# Reshaping a minibinder against a RusA family nuclease

The surface this binder covered had two parts: a beta sheet with an exposed edge, and a neighbouring helix bearing leucines and a tyrosine. The target was the RusA family crossover junction endodeoxyribonuclease of Desulfovibrio piger, and the binder a helical protein of 88 residues.

Target sequence: MQALKYRLPWPPSVNHYWRHVVINGRPRTLLSKEGREYKLQAVDAVRGQRRGPSAPLSGRIAISVTLFPPDKRRYDLDNRIKAVQDSLTAAGVWEDDNQVKVLHLEEGEVVKGGACIVHIAPAPDRIALLSAYGEEED

Starting binder: KLKEIGKEMALEIYELLKEKGMLNEEELKELEETINEIPFKGPKSLYHFMLIAFAMVKDEKVKKEIFKIYKKYYKKFKKEEKKEEEEQ

A model of the two together, with the target as the first chain:
Amino acid sequence: MQALKYRLPWPPSVNHYWRHVVINGRPRTLLSKEGREYKLQAVDAVRGQRRGPSAPLSGRIAISVTLFPPDKRRYDLDNRIKAVQDSLTAAGVWEDDNQVKVLHLEEGEVVKGGACIVHIAPAPDRIALLSAYGEEED
Amino acid sequence: KLKEIGKEMALEIYELLKEKGMLNEEELKELEETINEIPFKGPKSLYHFMLIAFAMVKDEKVKKEIFKIYKKYYKKFKKEEKKEEEEQ
């Protein structure tokens, strides 16, 4: 029921966020050292930006992620979304990242050190939205 | 070009919410920051901004006005998008 905005650090790519190892003969997916550091920083950033008590969002969610690269090098942006979503889940912003039904990703300007801004809003079912507001007969 | 259309939509919605007294001073400042942070390079940016505005108000009449503004600029955006494709 409310719009949220969080400023996060520049996220690692998925290959630098997770590690795939074998423990006791069984494959495991674990956070890398860089992934653990990012997740802690992102959770801390979320908590520092909260404006009062906040339960995890329920229902359908739309997110718009703007990635501000740290320099003019070319980066693959789409592989950085996983770290952002996992970190926001861990921070308690929503219950499960499968709630994200609308995802928008754009590249912003170069910012020293990089940055990530996530705008979060409820995502009503598109057909219901069009039925309620899309047909203006006046 | 496309960014201008998106920012125009966002500013029109901003002025609507300000005129209707929907937002306090802090909320207006935060919305202004959001307008400057979103690149508005694709039509999903317009849709997402509309959803942000929807989440900030509860008045159904105001929501209809927001959606009407979104539809107007979505049409402009799609026209400009096609024009740029045809120039190549």

All structures, and all verdicts on whether binding rose, fell or held, were computed rather than measured. Each trial modified the best design so far, called the template. Residues are the binder's unless marked as the target's.

## Trial 1: His48, Phe54 and Glu60

Glutamate went in place of His48, lysine in place of Phe54 and isoleucine in place of Glu60. His48 had rested on the target's sheet at Ala62, Ile63, Ser64 and His119, the other two on target Tyr133. Predicted affinity decreased sharply, and no reliable complex emerged. Charging two packing positions may have been costly.

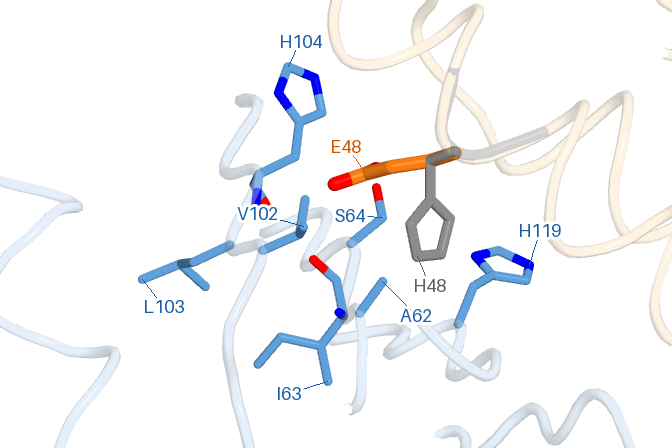
Glutamate (orange) in place of His48 (gray), overlaid on the template's pose near target Ala62, Ser64 and His119 (blue). Dashes in these pictures mark polar contacts in a single prediction; the text follows the consensus of the predictions, so the two can differ.

## Trial 2: Glu37, Ala55 and Lys68

This trial put lysine in place of Glu37, tyrosine in place of Ala55 and methionine in place of Lys68. Glu37 had formed salt bridges with target Lys5 and Arg7, Ala55 had touched target Ala3 and Pro122, and Lys68 had no regular partner. The variant came out far behind in the prediction, its placement uncertain. Charge repulsion and crowding were both plausible causes.

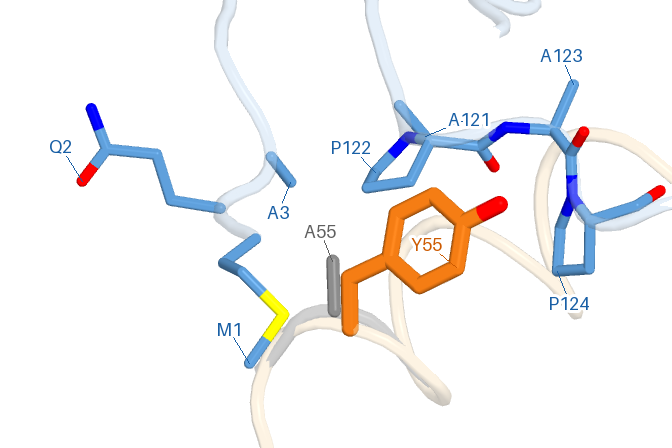
Tyrosine in place of Ala55, overlaid on the template's pose near target Ala3 and Pro122.

## Trial 3: Gly42

Glutamine was tried in place of Gly42, a loop residue with a backbone hydrogen bond to target Glu106. The modelled interaction got stronger, and this became the template. Gln42 kept that bond and packed against target His104 and Glu106, probably outweighing the hydrogen bonds that Phe40 and Lys41 lost along the same strand.

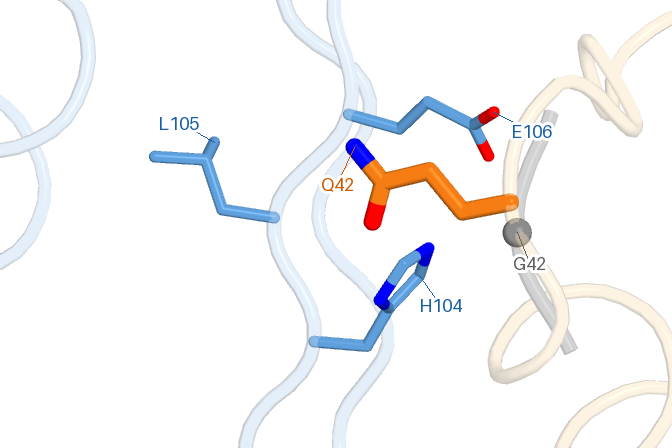
Glutamine in place of Gly42, with target His104, Leu105 and Glu106.

## Trial 4: His48

Phenylalanine went in place of His48, which lay in the third helix against target Ala62, Ile63 and Ser64. Predicted affinity was essentially unchanged, so histidine stayed. The new ring held those contacts and added target His119, suggesting that histidine's polar nitrogens were dispensable.

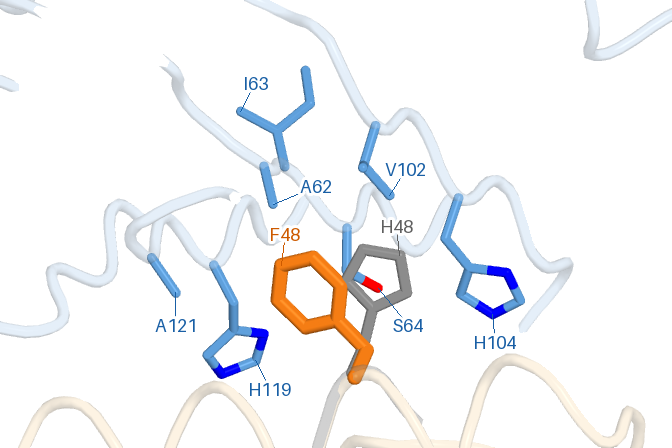
Phenylalanine in place of His48, with target Ala62, Ile63, Ser64 and His119.

## Trial 5: Glu30 and Lys75

The substitutions were glutamine in place of Glu30, which had paired with target Arg51, and threonine in place of Lys75, which had no lasting contact. The prediction came out level, and neither was kept. Gln30 hydrogen-bonded to the same arginine, so the salt bridge seemed to matter little.

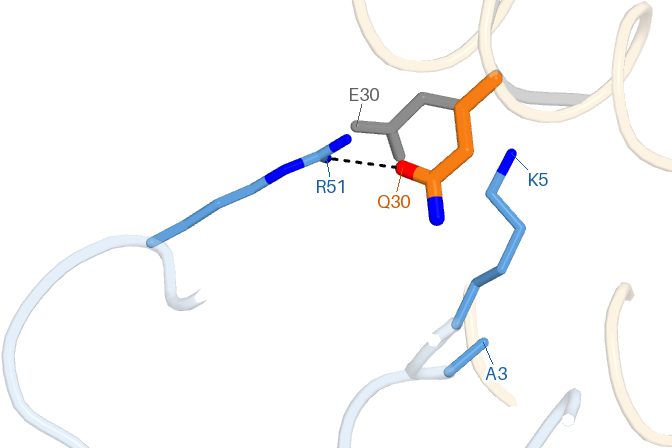
Glutamine in place of Glu30, with target Lys5 and Arg51.

## Trial 6: Pro39

Isoleucine was placed in the loop in place of Pro39, which had leaned on target Thr66 and Glu106. This was predicted to impair binding severely. Without a dependable model, contacts could not explain it; perhaps the loop, in this template, relied on proline's rigidity.

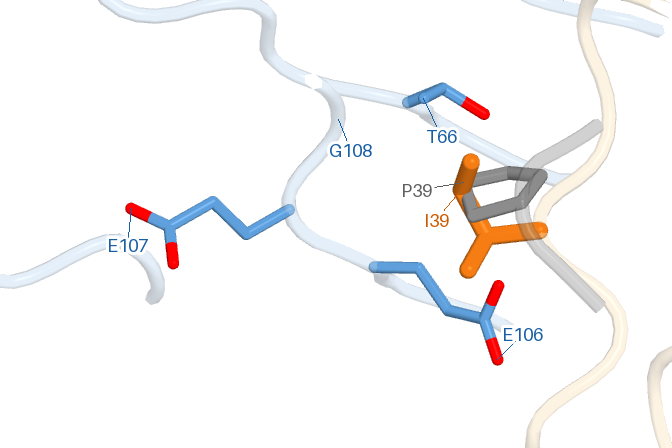
Isoleucine in place of Pro39, with target Thr66 and Glu106.

## Trial 7: Glu60, Lys63 and Tyr70

The fourth helix received methionine in place of Glu60, arginine in place of Lys63 and serine in place of Tyr70. The first two had touched target Tyr133, Glu60 with a hydrogen bond, while Tyr70 had no steady partner on the target. The modelled interaction got much weaker, with no clear binding position. Losing that bond, or aromatic bulk supporting the binder's fold, could have contributed.

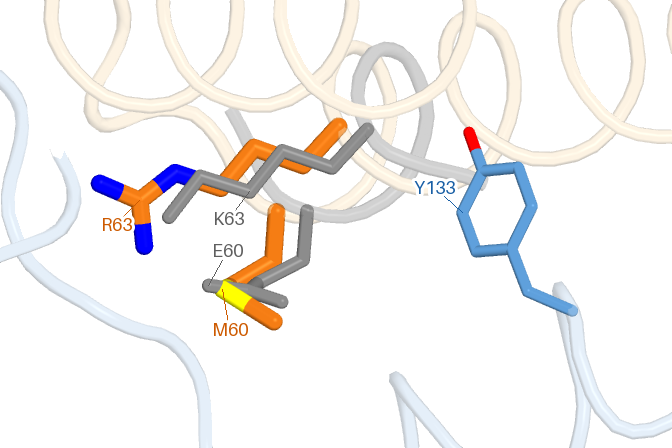
Methionine in place of Glu60 and arginine in place of Lys63, with target Tyr133.

## Trial 8: Glu26 and Glu37

Arginine went in place of Glu26 and tyrosine in place of Glu37. Both acids had made salt bridges, the first with target Arg51, the second with target Lys5 and Arg7. Predicted affinity fell steeply. Arg26 now faced a like charge, while Tyr37 hydrogen-bonded to target Arg7 and lay against target Phe68 and Ile117. The added packing apparently could not replace charge pairing.

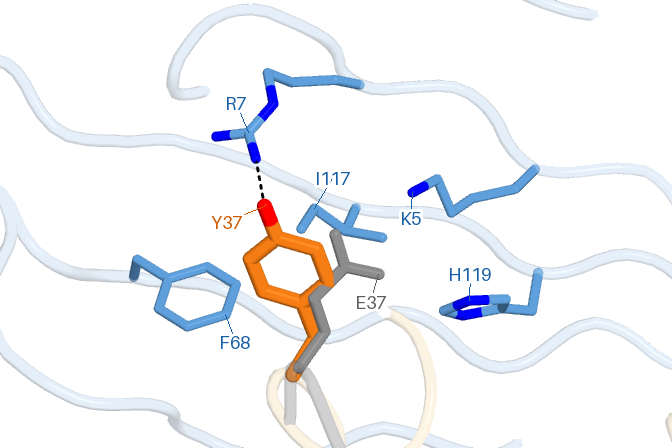
Tyrosine in place of Glu37, with target Lys5, Arg7, Phe68 and Ile117.

## Trial 9: Glu37, Ser45 and His48

This trial combined aspartate in place of Glu37, alanine in place of Ser45 and phenylalanine in place of His48. On the target, the glutamate had engaged Lys5, Arg7 and Ile117, the serine had hydrogen-bonded to His104 and Glu106, and the histidine had covered Ala62 through Ser64. The variant came out far ahead in the prediction and became the template.

Asp37 lost target Arg7 but kept the other salt bridge and hydrogen-bonded to target His119. Ala45 rested on target His104, and Phe48 extended its reach to target His119, Ile120 and Ala121. Since phenylalanine alone had been neutral, the smaller side chains may have let it seat better, though their contributions were not separated.

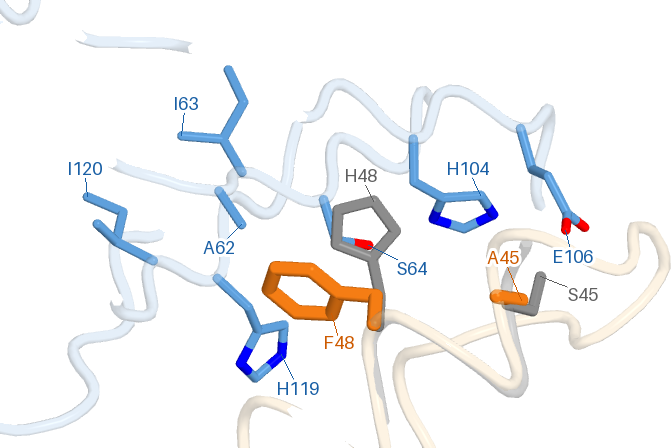
Phenylalanine in place of His48 and alanine in place of Ser45, with target Ala62, His104 and His119.

## Trial 10: Leu51, Lys63 and Phe67

Arginine went in place of both Leu51 and Lys63, and tyrosine in place of Phe67. Leu51 had touched target Pro124, Lys63 target Tyr133, and Phe67 target Leu129, Leu130, Tyr133 and Gly134. Predicted affinity decreased greatly, and the complex could not be modelled with confidence. A charge and a hydroxyl probably suited these largely nonpolar contacts poorly.

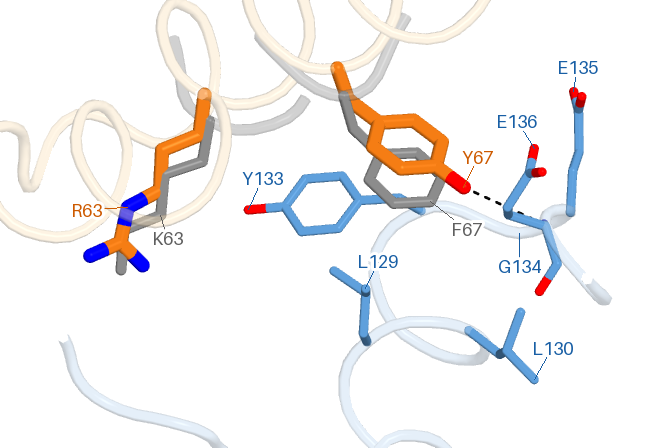
Tyrosine in place of Phe67 and arginine in place of Lys63, with target Leu129, Leu130 and Tyr133.

## Trial 11: Pro43

Leucine was tried in place of Pro43, which began the third helix without consistently touching the target. Predicted binding held steady, and proline stayed. Phe40 regained a backbone bond to target Glu106, but leucine found no partner, which likely explained the tolerance.

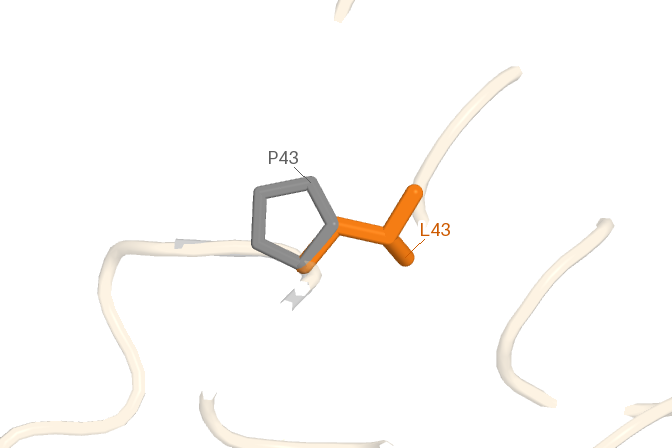
Leucine in place of Pro43, with no target residue near enough to show.

## Trial 12: Ile52, Lys63 and Lys64

Valine went in place of Ile52, glutamate in place of Lys63 and arginine in place of Lys64. Ile52 had touched target Ala121, and both lysines target Tyr133. The modelled interaction was about as strong as before, leaving the template unchanged. Val52 only grazed the target, while Glu63 and Arg64 still lined the tyrosine. Glu63 gained a hydrogen bond to it as Glu60 lost one, possibly an even trade.

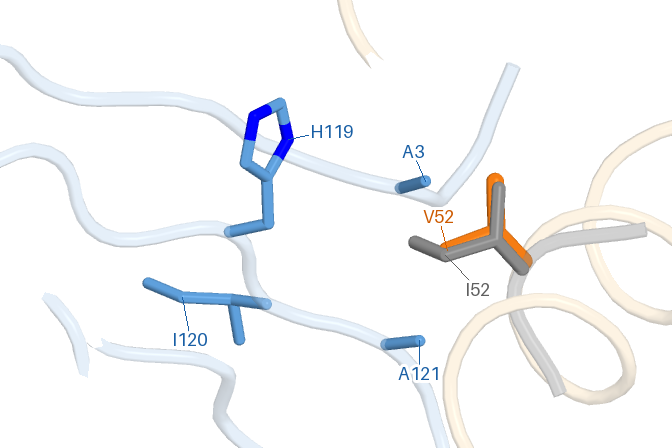
Valine in place of Ile52, with target Ala3 and Ala121.

## Trial 13: Gln42, Lys64 and Phe67

This variant had phenylalanine in place of Gln42, leucine in place of Lys64 and valine in place of Phe67. Gln42 had hydrogen-bonded to target Leu105 and Glu106, and the others had met the target's helix. It fell far behind in the prediction. Phe42 packed against the strand without those bonds, Leu64 kept target Tyr133, and Val67 reached only that tyrosine. Lost hydrogen bonds and lost coverage of the target's leucines were both likely costs.

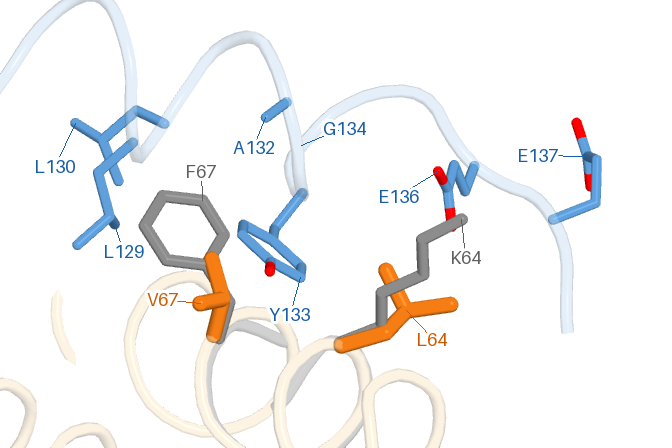
Valine in place of Phe67 and leucine in place of Lys64, with target Leu129, Leu130 and Tyr133.

## Trial 14: Lys75

Threonine in place of Lys75, which had no stable target contact, was now tested alone. Predicted affinity stayed about the same, and lysine remained. Threonine was equally unengaged, consistent with a position outside the interface.

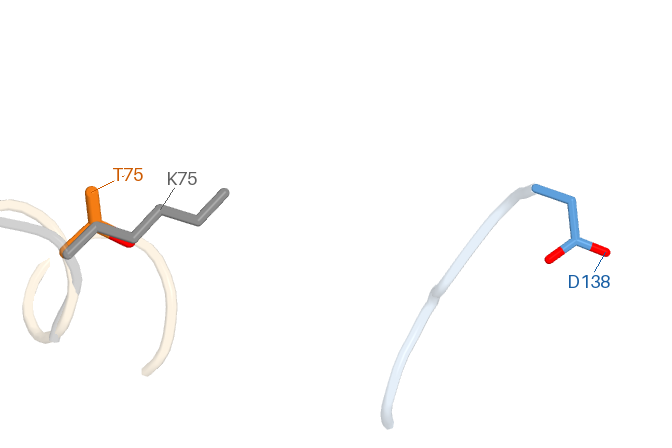
Threonine in place of Lys75, with target Asp138.

## Trial 15: Pro39 and Ala45

Isoleucine in place of Pro39 was paired with glycine in place of Ala45. The proline had touched target Thr66 and Glu106, the alanine target His104. The pair was predicted to improve binding and entered the template.

Ile39 kept proline's contacts and added a backbone hydrogen bond to target His104, which Gly45 scarcely brushed. Lys41 and Gln42 traded backbone bonds to target Glu106 for other contacts with it, and Leu51 left target Pro124. Unlike proline, isoleucine has a backbone NH to donate. Given trial 6, the loop's rearrangement probably depended on room from glycine, on trial 9's substitutions, or on both.

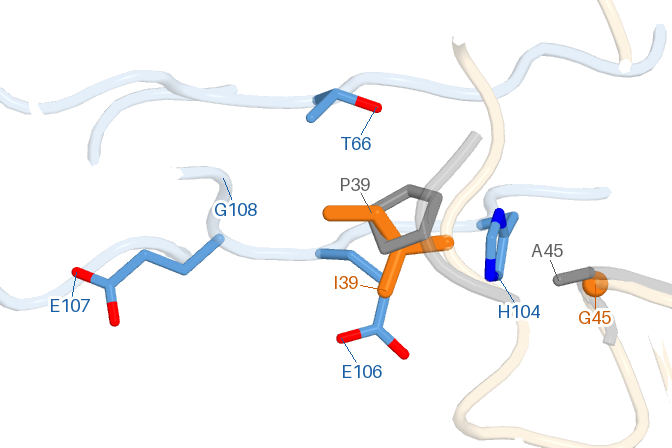
Isoleucine in place of Pro39 and glycine in place of Ala45, with target Thr66, His104 and Glu106.

## Trial 16: Phe48

Tyrosine went in place of Phe48, which had spanned two target strands, Ala62 to Ser64 and His119 to Ala121. The modelled interaction became far weaker, and no trustworthy arrangement was found. The only addition was a hydroxyl, suggesting that the site lacked room or a partner for it.

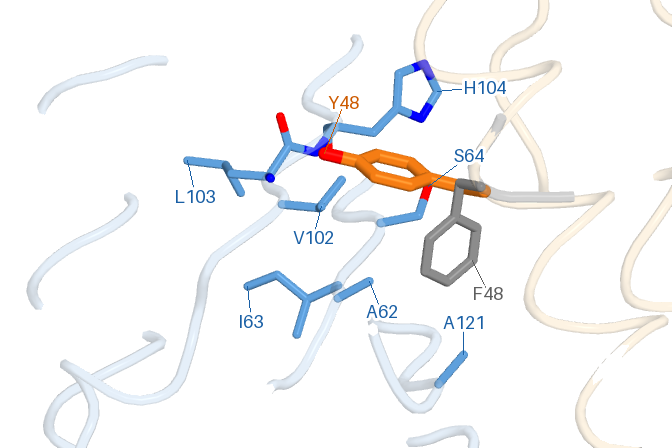
Tyrosine in place of Phe48, overlaid on the template's pose near target Ala62, Ile63 and Ser64.

## Trial 17: Asp37, Tyr47 and Phe54

The substitutions were asparagine in place of Asp37, leucine in place of Tyr47 and valine in place of Phe54. Asp37 had engaged target Lys5, Thr66, Ile117 and His119, Tyr47 target Val102, and Phe54 target Tyr133. Predicted affinity dropped markedly. Asn37 merely touched target His119, Leu47 moved to target Tyr133, and Val54 lost contact. The missing salt bridge and the smaller side chains may have shared the blame.

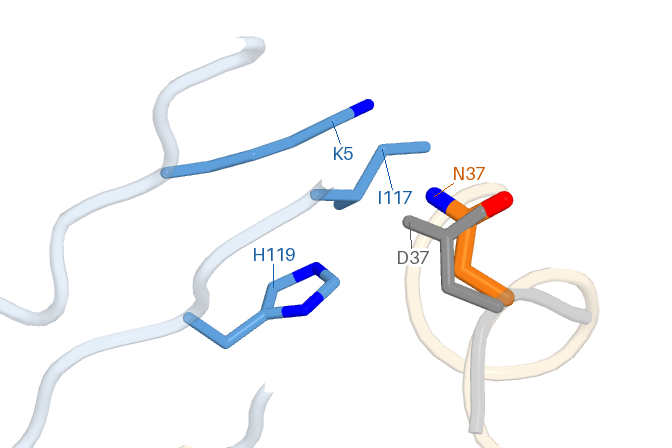
Asparagine in place of Asp37, with target Lys5, Ile117 and His119.

## Trial 18: Tyr47

Phenylalanine was tried in place of Tyr47, which had rested on target Val102. The variant came out behind in the prediction. Phe47 kept that contact and reached target Leu129, which Met50 and Phe67 both lost, while Leu51 regained target Pro124. Removing the hydroxyl may have shifted the ring at its neighbours' expense.

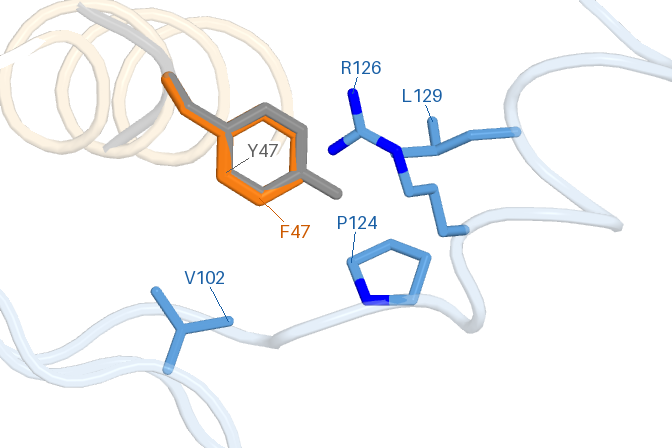
Phenylalanine in place of Tyr47, with target Val102 and Leu129.

## Trial 19: Ile39, Phe54 and Lys63

Asparagine went in place of Ile39, proline in place of Phe54 and tryptophan in place of Lys63. Ile39 had engaged target Thr66, His104 and Glu106, and the other two target Tyr133. The set was predicted to impair binding heavily and gave no convincing complex. Proline could have disrupted the third helix, and asparagine could have weakened the loop's packing.

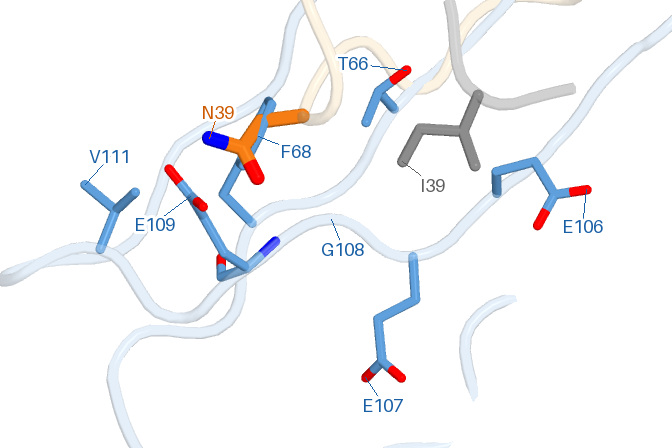
Asparagine in place of Ile39, overlaid on the template's pose near target Thr66 and Glu106.

## What this target wants

The best design was the template from trial 15, far ahead of the start in the prediction. It carried Asp37, Ile39, Gln42, Gly45 and Phe48.

Final binder: KLKEIGKEMALEIYELLKEKGMLNEEELKELEETINDIIFKQPKGLYFFMLIAFAMVKDEKVKKEIFKIYKKYYKKFKKEEKKEEEEQ

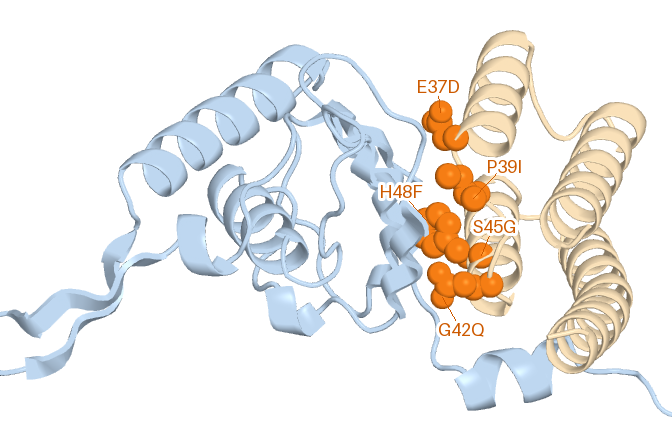
The final complex, with the target pale blue, the binder pale orange and side chains that differ from the start as orange spheres.

On the target's sheet, the predictions favored phenylalanine at binder position 48, together with a very small residue at 45 and a short acid at 37 facing target Lys5. Along the sheet's edge they favored hydrogen-bonding glutamine at 42, tyrosine at 47 and isoleucine at 39, the last only alongside the other retained substitutions. Against the target's helix, the favored designs kept phenylalanines at 54 and 67, with long side chains at 60, 63 and 64 around target Tyr133.

Positions 30, 43 and 75 tolerated what was tried, as did 52, 63 and 64 when changed together. The predictions argued directly against adding a hydroxyl at 48 or removing one at 47. Less certainly, because the substitutions came in groups, they argued against losing the acid at 37, shrinking the rings at 54 and 67, or putting charges at 48, 51 and 54.